Researcher: The target is a DUF4160 domain-containing protein from Cyanophyceae, possibly one domain of a longer chain. The starting binder is a nanobody, with residues numbered sequentially along the chain.
Target: MPTILYIRGWRLFFYSNEGTEPIHIHAQKAEKDCKYWLNVASYEIQEAYSYNMSGKDTREVRKIILQNFDDIVEEWERVFGGQ
Starting binder: QVQLVESGGGSVQAGGSLRLSCAASGNISRILFMGWFRQAPGKEREGVAALLTRWGITYYADSVKGRFTVSLDNAKNTVYLQMNSLKPEDTALYYCAATTKFRRNLALDPDFYKYWGQGTQVTVSA

Computed backbone of the complex, before any changes:
């Protein structure tokens, strides 16, 4: 599961076996862990789950995901969309 | 490699309609945008309409909104441009283009697109 982005201590990545799920991104920083669904049509994200995250952590990771939304979509399609 | 072949160009009087087609072949499974571009003599190539292939989201230049419609037939891997209420200013060589990149704010930017067809001429007489 290679890192797609590493920003401000957050590692953003996909698991290689989740390509049949709706488009999403995992983010980890130390013991902090979360997953977000991406809605490409609306340019919105929805939390799937989080662990060990403060309100500040959540605001930071959401900002990072949204700022990099297009890169995340492109990489998802590069890895999984050819099937 | 992706090949794009346009058809449907021709001559029409102002107010008329034309439908352009762009058949895509080759390694097309990774294409994320397909678009239509045009170039009039002495002018730079400009974006006309584009479509996100997986989500059906469309983009139009202001000059063609309400008159042109882009659509995709997934079964035929063919993108269409329906051009209604044509004006002499629409006279140009029209190109189909495709890209595997994703940048929504660049949908009508010709530099964003990697694969190009040969072009089909549209001529609108007054």
């Amino acid at each position: 599961m290679p890192t797609i982005l590493y920003i401000r201590g957050w590692r953003l990545f996909f698991y290689s076996n989740e390509g049949t799920e709706p488009i999403h991104i995992h983010a980890q920083k130390a013991e902090k862990d979360c997953k977000y669904w991406l809605n490409v049509a609306s340019y919105e994200i929805q939390e799937a789950y989080s662990y060990n995250m403060s309100g500040k952590d959540t605001r930071e990771v959401r900002k990072i995901i949204l700022q990099n939304f297009d890169d995340i979509v492109e990489e998802w399609e590069r890895v999984f969309g050819g099937q | 490699q992706v090949q794009l072949v346009e058809s449907g160009g021709g001559s029409v009087q102002a107010g008329g309609s034309l439908r352009l087609s762009c058949a895509a072949s080759g390694n097309i499974s990774r294409i994320l945008f397909m678009g239509w571009f045009r170039q009039a003599p002495g002018k730079e190539r400009e974006g006309v309409a584009a479509l996100l292939t997986r989500w059906g989201i469309t983009y139009y230049a202001d000059s063609v909104k309400g008159r042109f419609t882009v659509s995709l037939d997934n079964a035929k891997n063919t993108v269409y441009l329906q051009m209604n209420s044509l004006k002499p200013e629409d006279t140009a060589l029209y190109y189909c283009a495709a890209t595997t990149k994703f940048r929504r704010n660049l949908a009508l930017d010709p530099d964003f697109y990697k694969y190009w067809g040969q072009g089909t001429q549209v001529t609108v007489s007054a």
Which part of the target does the binder face?

Modeller: Mostly a helix rich in acidic residues. Asp70, Asp71, Glu74 and Glu77 supply negative charge, with Val73 among them and Arg78 at the far end. Beside it lies a less polar patch of Val40, Ala41 and Tyr43, and the loop residues Gly81 and Gly82 are at the edge. The binder reaches this surface with all three CDRs. Every structure and every verdict on binding here comes from computation on modelled interfaces, not from laboratory measurement.

Researcher: The first candidate is Phe102→Trp, in CDR3. Phe102 lies against the target's Val40, Asp70, Val73 and Glu74, and its backbone hydrogen-bonds to Glu74. If this were the only difference from the best design so far, would binding remain the same?

Modeller: No, it is predicted to decrease, and by a large margin. The model finds no reliable placement for Trp102, so its contacts can't be read. One plausible reason is size: the bulkier Trp may not fit where Phe does. The starting design stays the reference.

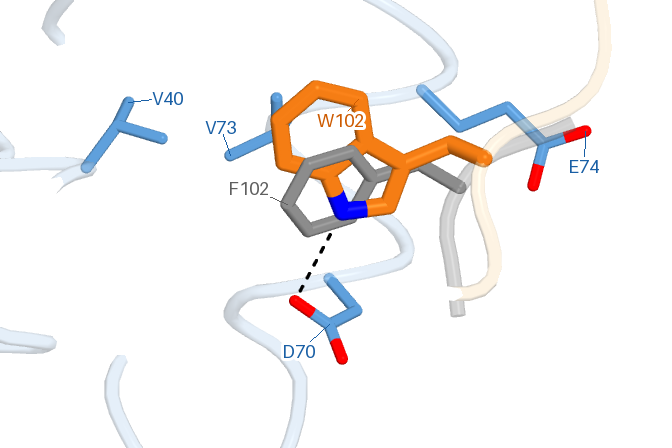
Close-up of Phe102→Trp, with the old side chain in gray, the new one in orange and the target's Val40, Asp70, Val73 and Glu74 in blue. Only one of the repeated predictions is pictured each time, with dashes for its possible hydrogen bonds; the description keeps to bonds found in a majority of the models.

Researcher: The next candidate pairs Ile57→Arg in CDR2 with Arg103→Thr in CDR3. Ile57 rests on the target's Ala41, while Arg103 forms salt bridges with Asp71 and Glu74. How does the pair compare with the best design so far?

Modeller: It probably underperforms the reference, by a lot. Neither new residue has a dependable modelled position. Thr carries no charge to pair with the two acids, which may contribute, but the substitutions come together and can't be judged separately. Neither is kept.

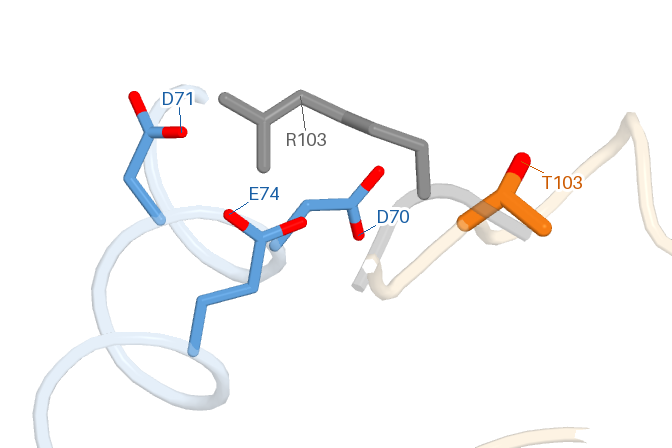
Close-up of Arg103→Thr near the target's Asp70, Asp71 and Glu74.

Researcher: Now two neighbours in CDR3, Thr100→Ser and Lys101→Arg. Both old residues make only marginal contact with the target's Glu74. How do these substitutions change affinity for the target?

Modeller: They probably raise it, a plain gain. Ser100 and Arg101 still only graze Glu74. The visible difference is elsewhere: the binder's Arg30 side chain, in CDR1, now also hydrogen-bonds to the backbone of Glu77. That extra bond may help, but nothing shows which substitution matters. Both are carried forward, so the best design so far now has Ser100 and Arg101.

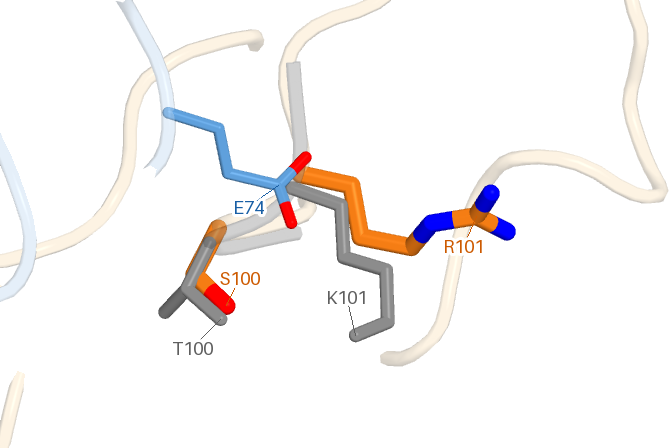
Close-up of Thr100→Ser and Lys101→Arg near the target's Glu74.

Researcher: Trp55→Tyr is a single substitution in CDR2. Trp55 lies against the target's Val40 and Glu77. Would Tyr leave the binder binding any differently from the best design so far?

Modeller: No, essentially no differently, by prediction. Tyr55 keeps both contacts and adds a hydrogen bond to Glu77, while Arg30 loses its bond to that residue's backbone. The gain and the loss may roughly cancel. Trp55 stays.

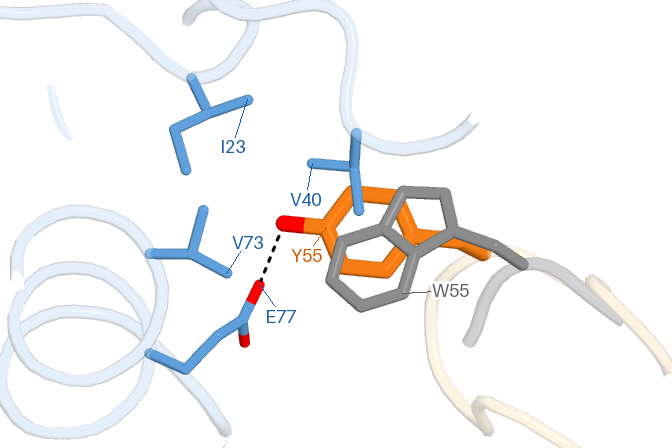
Close-up of Trp55→Tyr, with the target's Ile23, Val40, Val73 and Glu77.

Researcher: The next candidate combines Ser29→Arg in CDR1 with Arg103→Leu in CDR3. Ser29 is just within reach of the target's Gly82, and Arg103 has its salt bridges to Asp71 and Glu74. If these were the only differences, would binding hold steady?

Modeller: No, it is expected to fall sharply. The model gives no trustworthy position for either new side chain. Leu is uncharged and can't replace Arg103's salt bridges, a likely part of the problem, though Ser29→Arg could also contribute. The best design so far is unchanged.

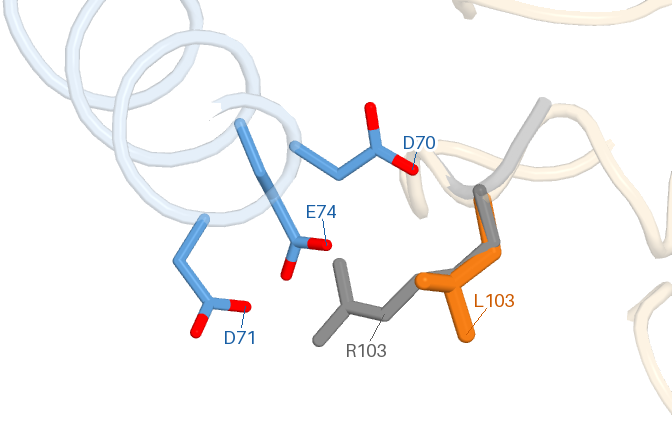
Close-up of Arg103→Leu near the target's Asp70, Asp71 and Glu74.

Researcher: Then Ser100→Ala, alone in CDR3. Ser100 has only a marginal contact with the target's Glu74. How does this candidate measure up to the best design so far?

Modeller: It probably matches the reference. Ala100 has the same marginal contact with Glu74. Losing the hydroxyl seems to cost little, presumably because Ser100 makes no hydrogen bond to the target in the model. Ser100 is retained.

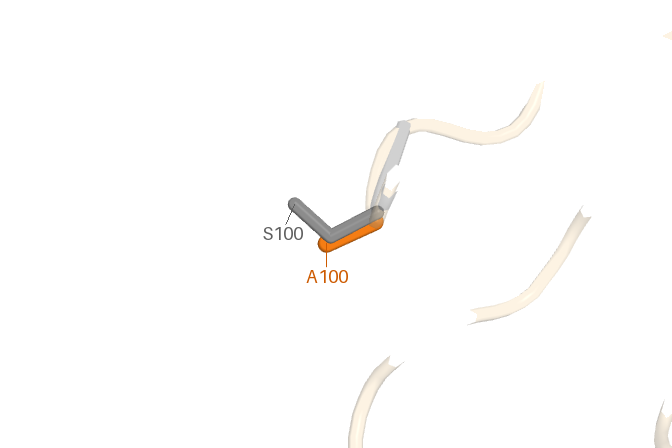
Close-up of Ser100→Ala, where no target residue is close enough to be drawn.

Researcher: Two Tyr substitutions come next: Arg30→Tyr in CDR1 and Phe102→Tyr in CDR3. Arg30's side chain hydrogen-bonds to the backbones of the target's Glu77 and Arg78. Phe102 touches Val40, Asp70, Val73 and Glu74, with a backbone hydrogen bond to Glu74. What happens to affinity?

Modeller: The pair probably lowers it, a clear loss. Tyr30 still rests on Arg78 but makes neither hydrogen bond. Tyr102 touches the same four residues without the backbone bond to Glu74. Trp55 gains contact with Val73. The lost hydrogen bonds are a reasonable explanation, but they arise at both positions, so the blame can't be divided. Arg30 and Phe102 remain.

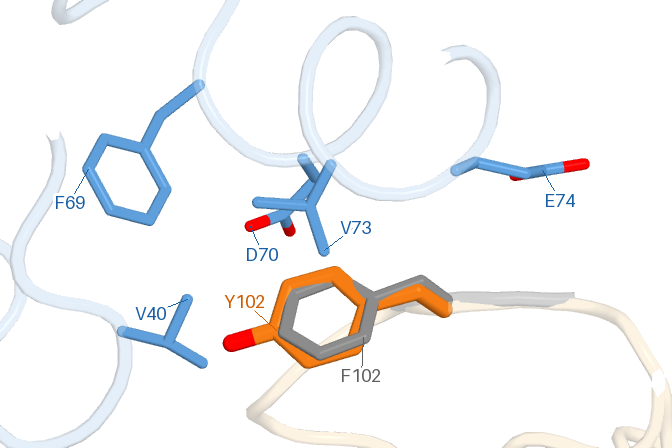
Close-up of Phe102→Tyr, with the target's Val40, Phe69, Asp70, Val73 and Glu74.

Researcher: What about Arg104→Tyr, also in CDR3? Arg104 lies against the target's Tyr43, forms a salt bridge with Asp70 and hydrogen-bonds to Asp70 through its backbone. Would the binder bind any differently from the best design so far?

Modeller: Yes, more weakly, according to the prediction. Tyr104 keeps the contact with Tyr43 and the backbone bond to Asp70, but not the salt bridge. Arg30 also loses its bond to the backbone of Glu77. Without a positive charge, Tyr can't pair with Asp70, which probably accounts for some of the loss. Arg104 stays.

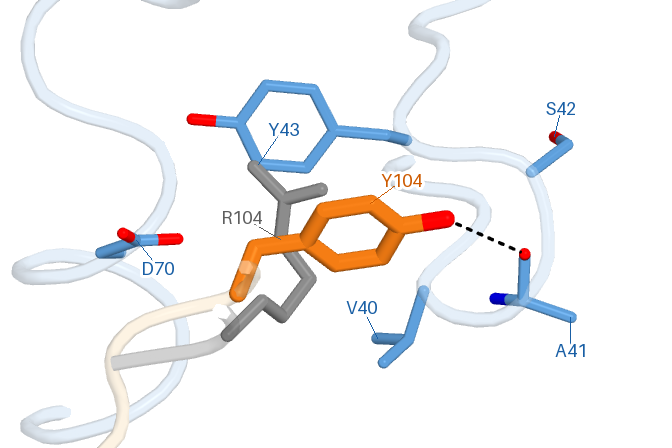
Close-up of Arg104→Tyr, with the target's Val40, Ala41, Ser42, Tyr43 and Asp70.

Researcher: The same position changes again in Arg104→Asn, this time with Arg101→His. Arg101 makes slight contact with the target's Glu74, and Arg104 has its contacts with Tyr43 and Asp70. Does binding remain the same?

Modeller: No, it is predicted to decrease greatly. His101 actually gains contact, including a hydrogen bond to Glu74, and Asn104 touches and hydrogen-bonds to Tyr43. But both of residue 104's links to Asp70 disappear, as does Arg30's bond to the backbone of Glu77. The new bonds apparently don't make up for those losses, though the two substitutions can't be separated. Neither is adopted.

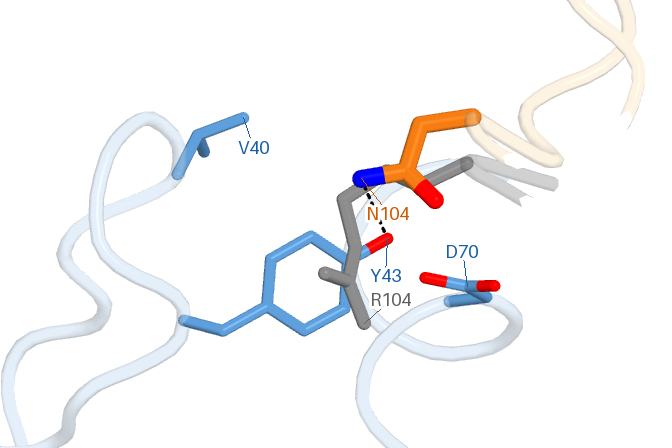
Close-up of Arg104→Asn, with the target's Val40, Tyr43 and Asp70.

Researcher: Ile28→Thr is a single substitution in CDR1, at a residue with no steady contact with the target. How does it affect the binder compared with the best design so far?

Modeller: It probably performs on a par with the reference. Thr28 has no steady target contact either, so a neutral result is unsurprising. Ile28 is kept.

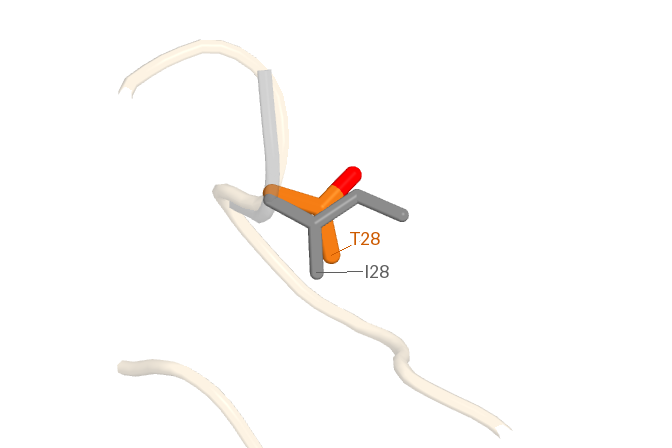
Close-up of Ile28→Thr, where no target residue is close enough to be drawn.

Researcher: The next candidate joins Trp55→Asp in CDR2 to Arg104→Lys in CDR3. Trp55 lies against the target's Val40 and Glu77; Arg104 touches Tyr43 and pairs with Asp70. Does affinity go up or down?

Modeller: Probably down, and steeply. The model can't place either new residue with confidence. Asp55 would bring a negative charge close to Glu77, where repulsion is likely, but Arg104→Lys may matter too. The best design so far keeps Trp55 and Arg104.

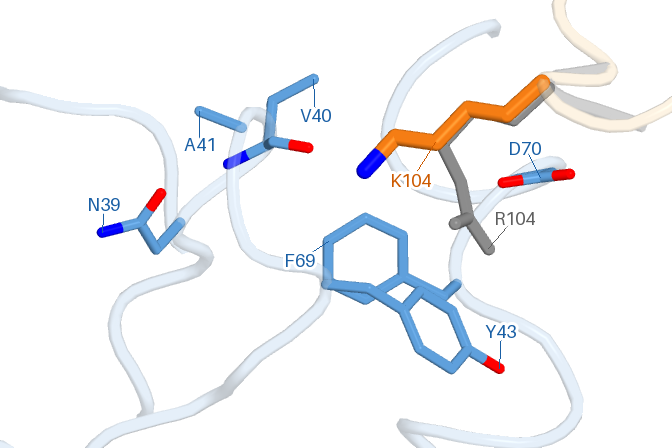
Close-up of Arg104→Lys, laid onto the earlier design's pose, with the target's Asn39, Val40, Ala41, Tyr43, Phe69 and Asp70.

Researcher: Two conservative CDR2 substitutions follow, Arg54→Lys and Ile57→Val. Arg54 lies against the target's Glu77 and forms a salt bridge with it, and Ile57 rests on Ala41. Is the binder expected to bind any differently?

Modeller: Yes, more strongly, a plain predicted improvement. Yet the contacts look the same: Lys54 keeps the salt bridge to Glu77, and Val57 still rests on Ala41. They don't explain the gain, nor show which substitution brings it. Both are carried forward, so the best design so far now has Lys54, Val57, Ser100 and Arg101.

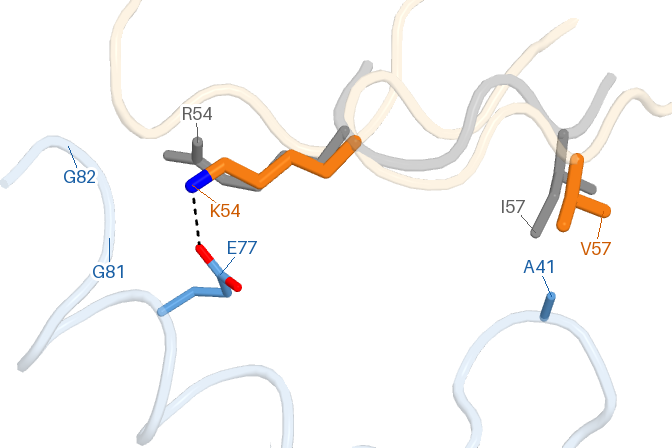
Close-up of Arg54→Lys and Ile57→Val, with the target's Ala41, Glu77, Gly81 and Gly82.

Researcher: With that background, Trp55→Tyr returns, accompanied by Val57→Ile. Trp55 touches the target's Val40 and Glu77, and Val57 touches Ala41. Would binding stay the same?

Modeller: No, it is predicted to decrease, clearly though not drastically. Tyr55 touches Val40 and hydrogen-bonds to Glu77, while Ile57 reaches both Val40 and Ala41. Arg30 again loses its bond to the backbone of Glu77, which may contribute. Trp55→Tyr alone looks neutral earlier, but in a different background, so that doesn't prove Ile57 is at fault. Trp55 and Val57 stay.

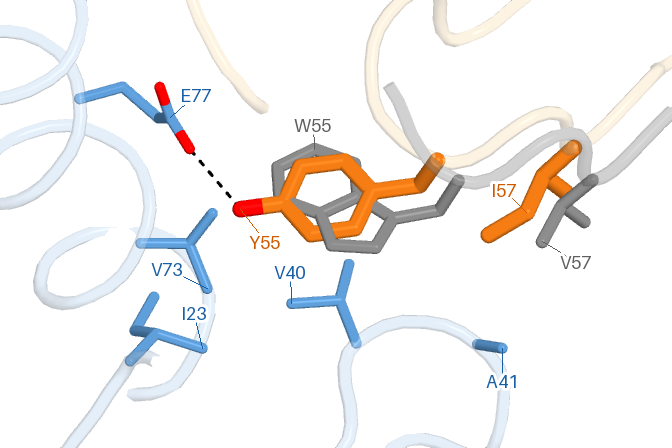
Close-up of Trp55→Tyr and Val57→Ile, with the target's Ile23, Val40, Ala41, Val73 and Glu77.

Researcher: Next come Leu52→Phe in CDR2 and Arg101→Tyr in CDR3. Leu52 has a faint contact with the target's Val40. Arg101 now forms a salt bridge with Glu74 in the model. How does the candidate compare?

Modeller: It probably falls far short of the reference. No reliable position emerges for Phe52 or Tyr101. Tyr can't supply the positive charge that pairs with Glu74, and this may be one cause, but the larger side chain at 52 may be another. Both old residues are retained.

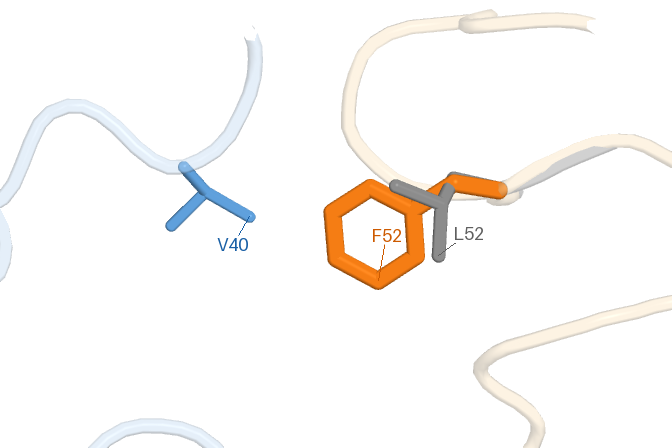
Close-up of Leu52→Phe, laid onto the earlier design's pose, with the target's Val40.

Researcher: Position 104 comes up once more, with Arg104→Trp alone. In the current model, Arg104 lies against the target's Tyr43 and forms a salt bridge with Asp70. What does Trp do to affinity?

Modeller: It probably raises it, a plain gain. Trp104 gives up the salt bridge but touches both Ala41 and Tyr43, and its backbone hydrogen-bonds to Asp70. The broad aromatic surface may compensate for the lost charge; the smaller Tyr, tried in an earlier background, doesn't reach Ala41. Trp104 joins the best design so far.

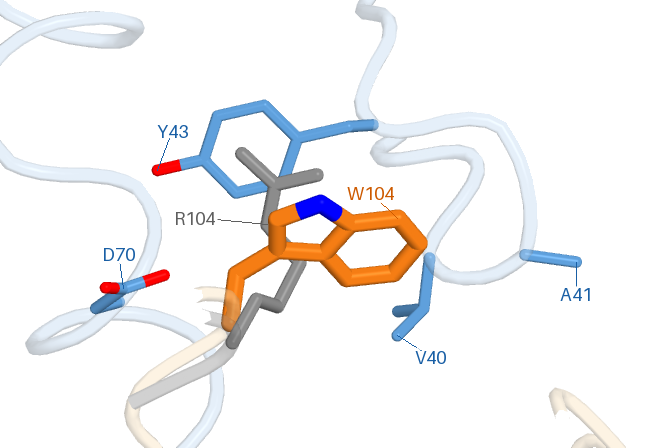
Close-up of Arg104→Trp, with the target's Val40, Ala41, Tyr43 and Asp70.

Researcher: Now Arg30→Ser in CDR1 with Ser100→Thr in CDR3. Arg30's side chain hydrogen-bonds to the backbones of the target's Glu77 and Arg78, and Ser100 barely meets Glu74. Does the binder bind any differently?

Modeller: Yes, much more weakly, by prediction. The model settles on no dependable position for either residue. Ser is far shorter than Arg and may not reach those backbones, though Ser100→Thr is also present. Arg30 and Ser100 remain.

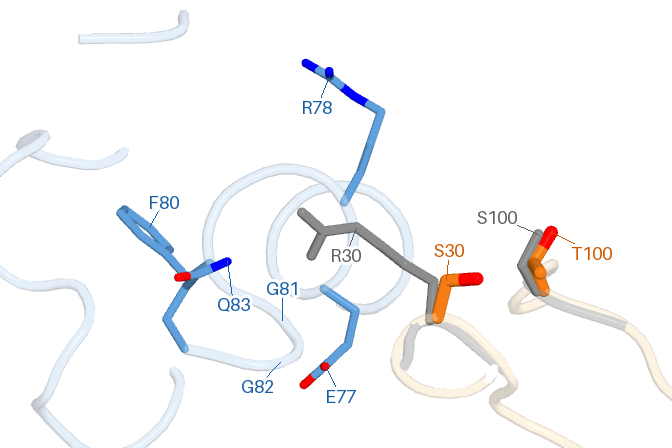
Close-up of Arg30→Ser and Ser100→Thr, laid onto the earlier design's pose, with the target's Glu77, Arg78, Phe80, Gly81, Gly82 and Gln83.

Researcher: And Arg30→Leu by itself? Arg30 has the same two backbone hydrogen bonds, to Glu77 and Arg78. If this were the only difference, would binding be unchanged?

Modeller: No, it is predicted to drop substantially. Leu30 only brushes Glu77, and although Trp104 gains contact with Val40, that doesn't rescue the candidate. Leu's side chain can't form hydrogen bonds, which probably explains much of the loss. Arg30 stays.

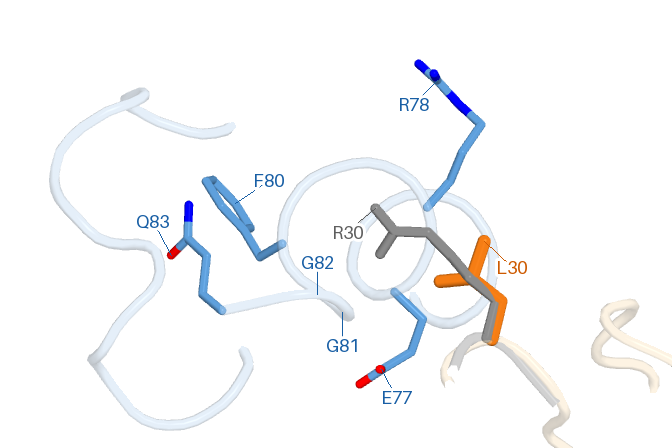
Close-up of Arg30→Leu, with the target's Glu77, Arg78, Phe80, Gly81, Gly82 and Gln83.

Researcher: Which design comes out on top overall?

Modeller: The one with Lys54, Val57, Ser100, Arg101 and Trp104. It is predicted to bind far better than the starting binder, though whether it really binds is unknown.
Final binder: QVQLVESGGGSVQAGGSLRLSCAASGNISRILFMGWFRQAPGKEREGVAALLTKWGVTYYADSVKGRFTVSLDNAKNTVYLQMNSLKPEDTALYYCAATSRFRWNLALDPDFYKYWGQGTQVTVSA

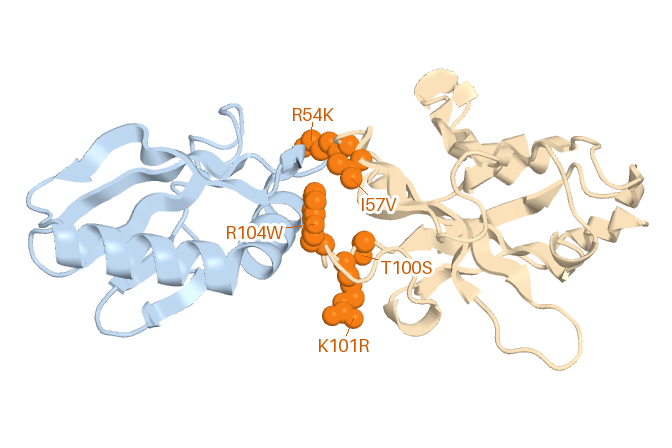
The whole final complex, with the target in pale blue, the binder in pale orange and the side chains that differ from the start as orange spheres.

Researcher: What does this target want from a binder?

Modeller: The predictions favor positive charge facing the acidic helix, with nonpolar and aromatic side chains beside it. At 30, they favor Arg, whose side chain bonds to the backbones of Glu77 and Arg78; Leu alone fares badly, and Tyr and Ser lose in pairs. At 103, Arg meets Asp71 and Glu74, and both uncharged replacements lose heavily, though always with a partner substitution. At 54, either Arg or Lys can pair with Glu77.

Researcher: And the less polar positions?

Modeller: Phe suits 102: Trp alone is much worse, and Tyr loses alongside a change at 30. At 104, Trp is favored over Arg, and Arg over Tyr, so aromaticity alone isn't enough; Asn and Lys appear only in losing pairs. Position 55 favors a large aromatic, with Trp the safer choice, since Tyr is neutral once and part of a losing pair once. At 57, a small aliphatic such as Val suits Ala41, but its edge over Ile is unproven. Leu32 rests on Glu77 and is never varied.

Researcher: What is best avoided, and where is there freedom?

Modeller: The predictions argue against giving up Arg30's hydrogen bonds or enlarging Phe102 to Trp. They also caution, less firmly, against removing the charge at 103 or placing an acid at 55 near Glu77. At 101, Arg is the reasonable default, as His and Tyr occur only in losing pairs. Ile28→Thr and Ser100→Ala are both close to neutral, so those positions seem more tolerant, at least of these small changes.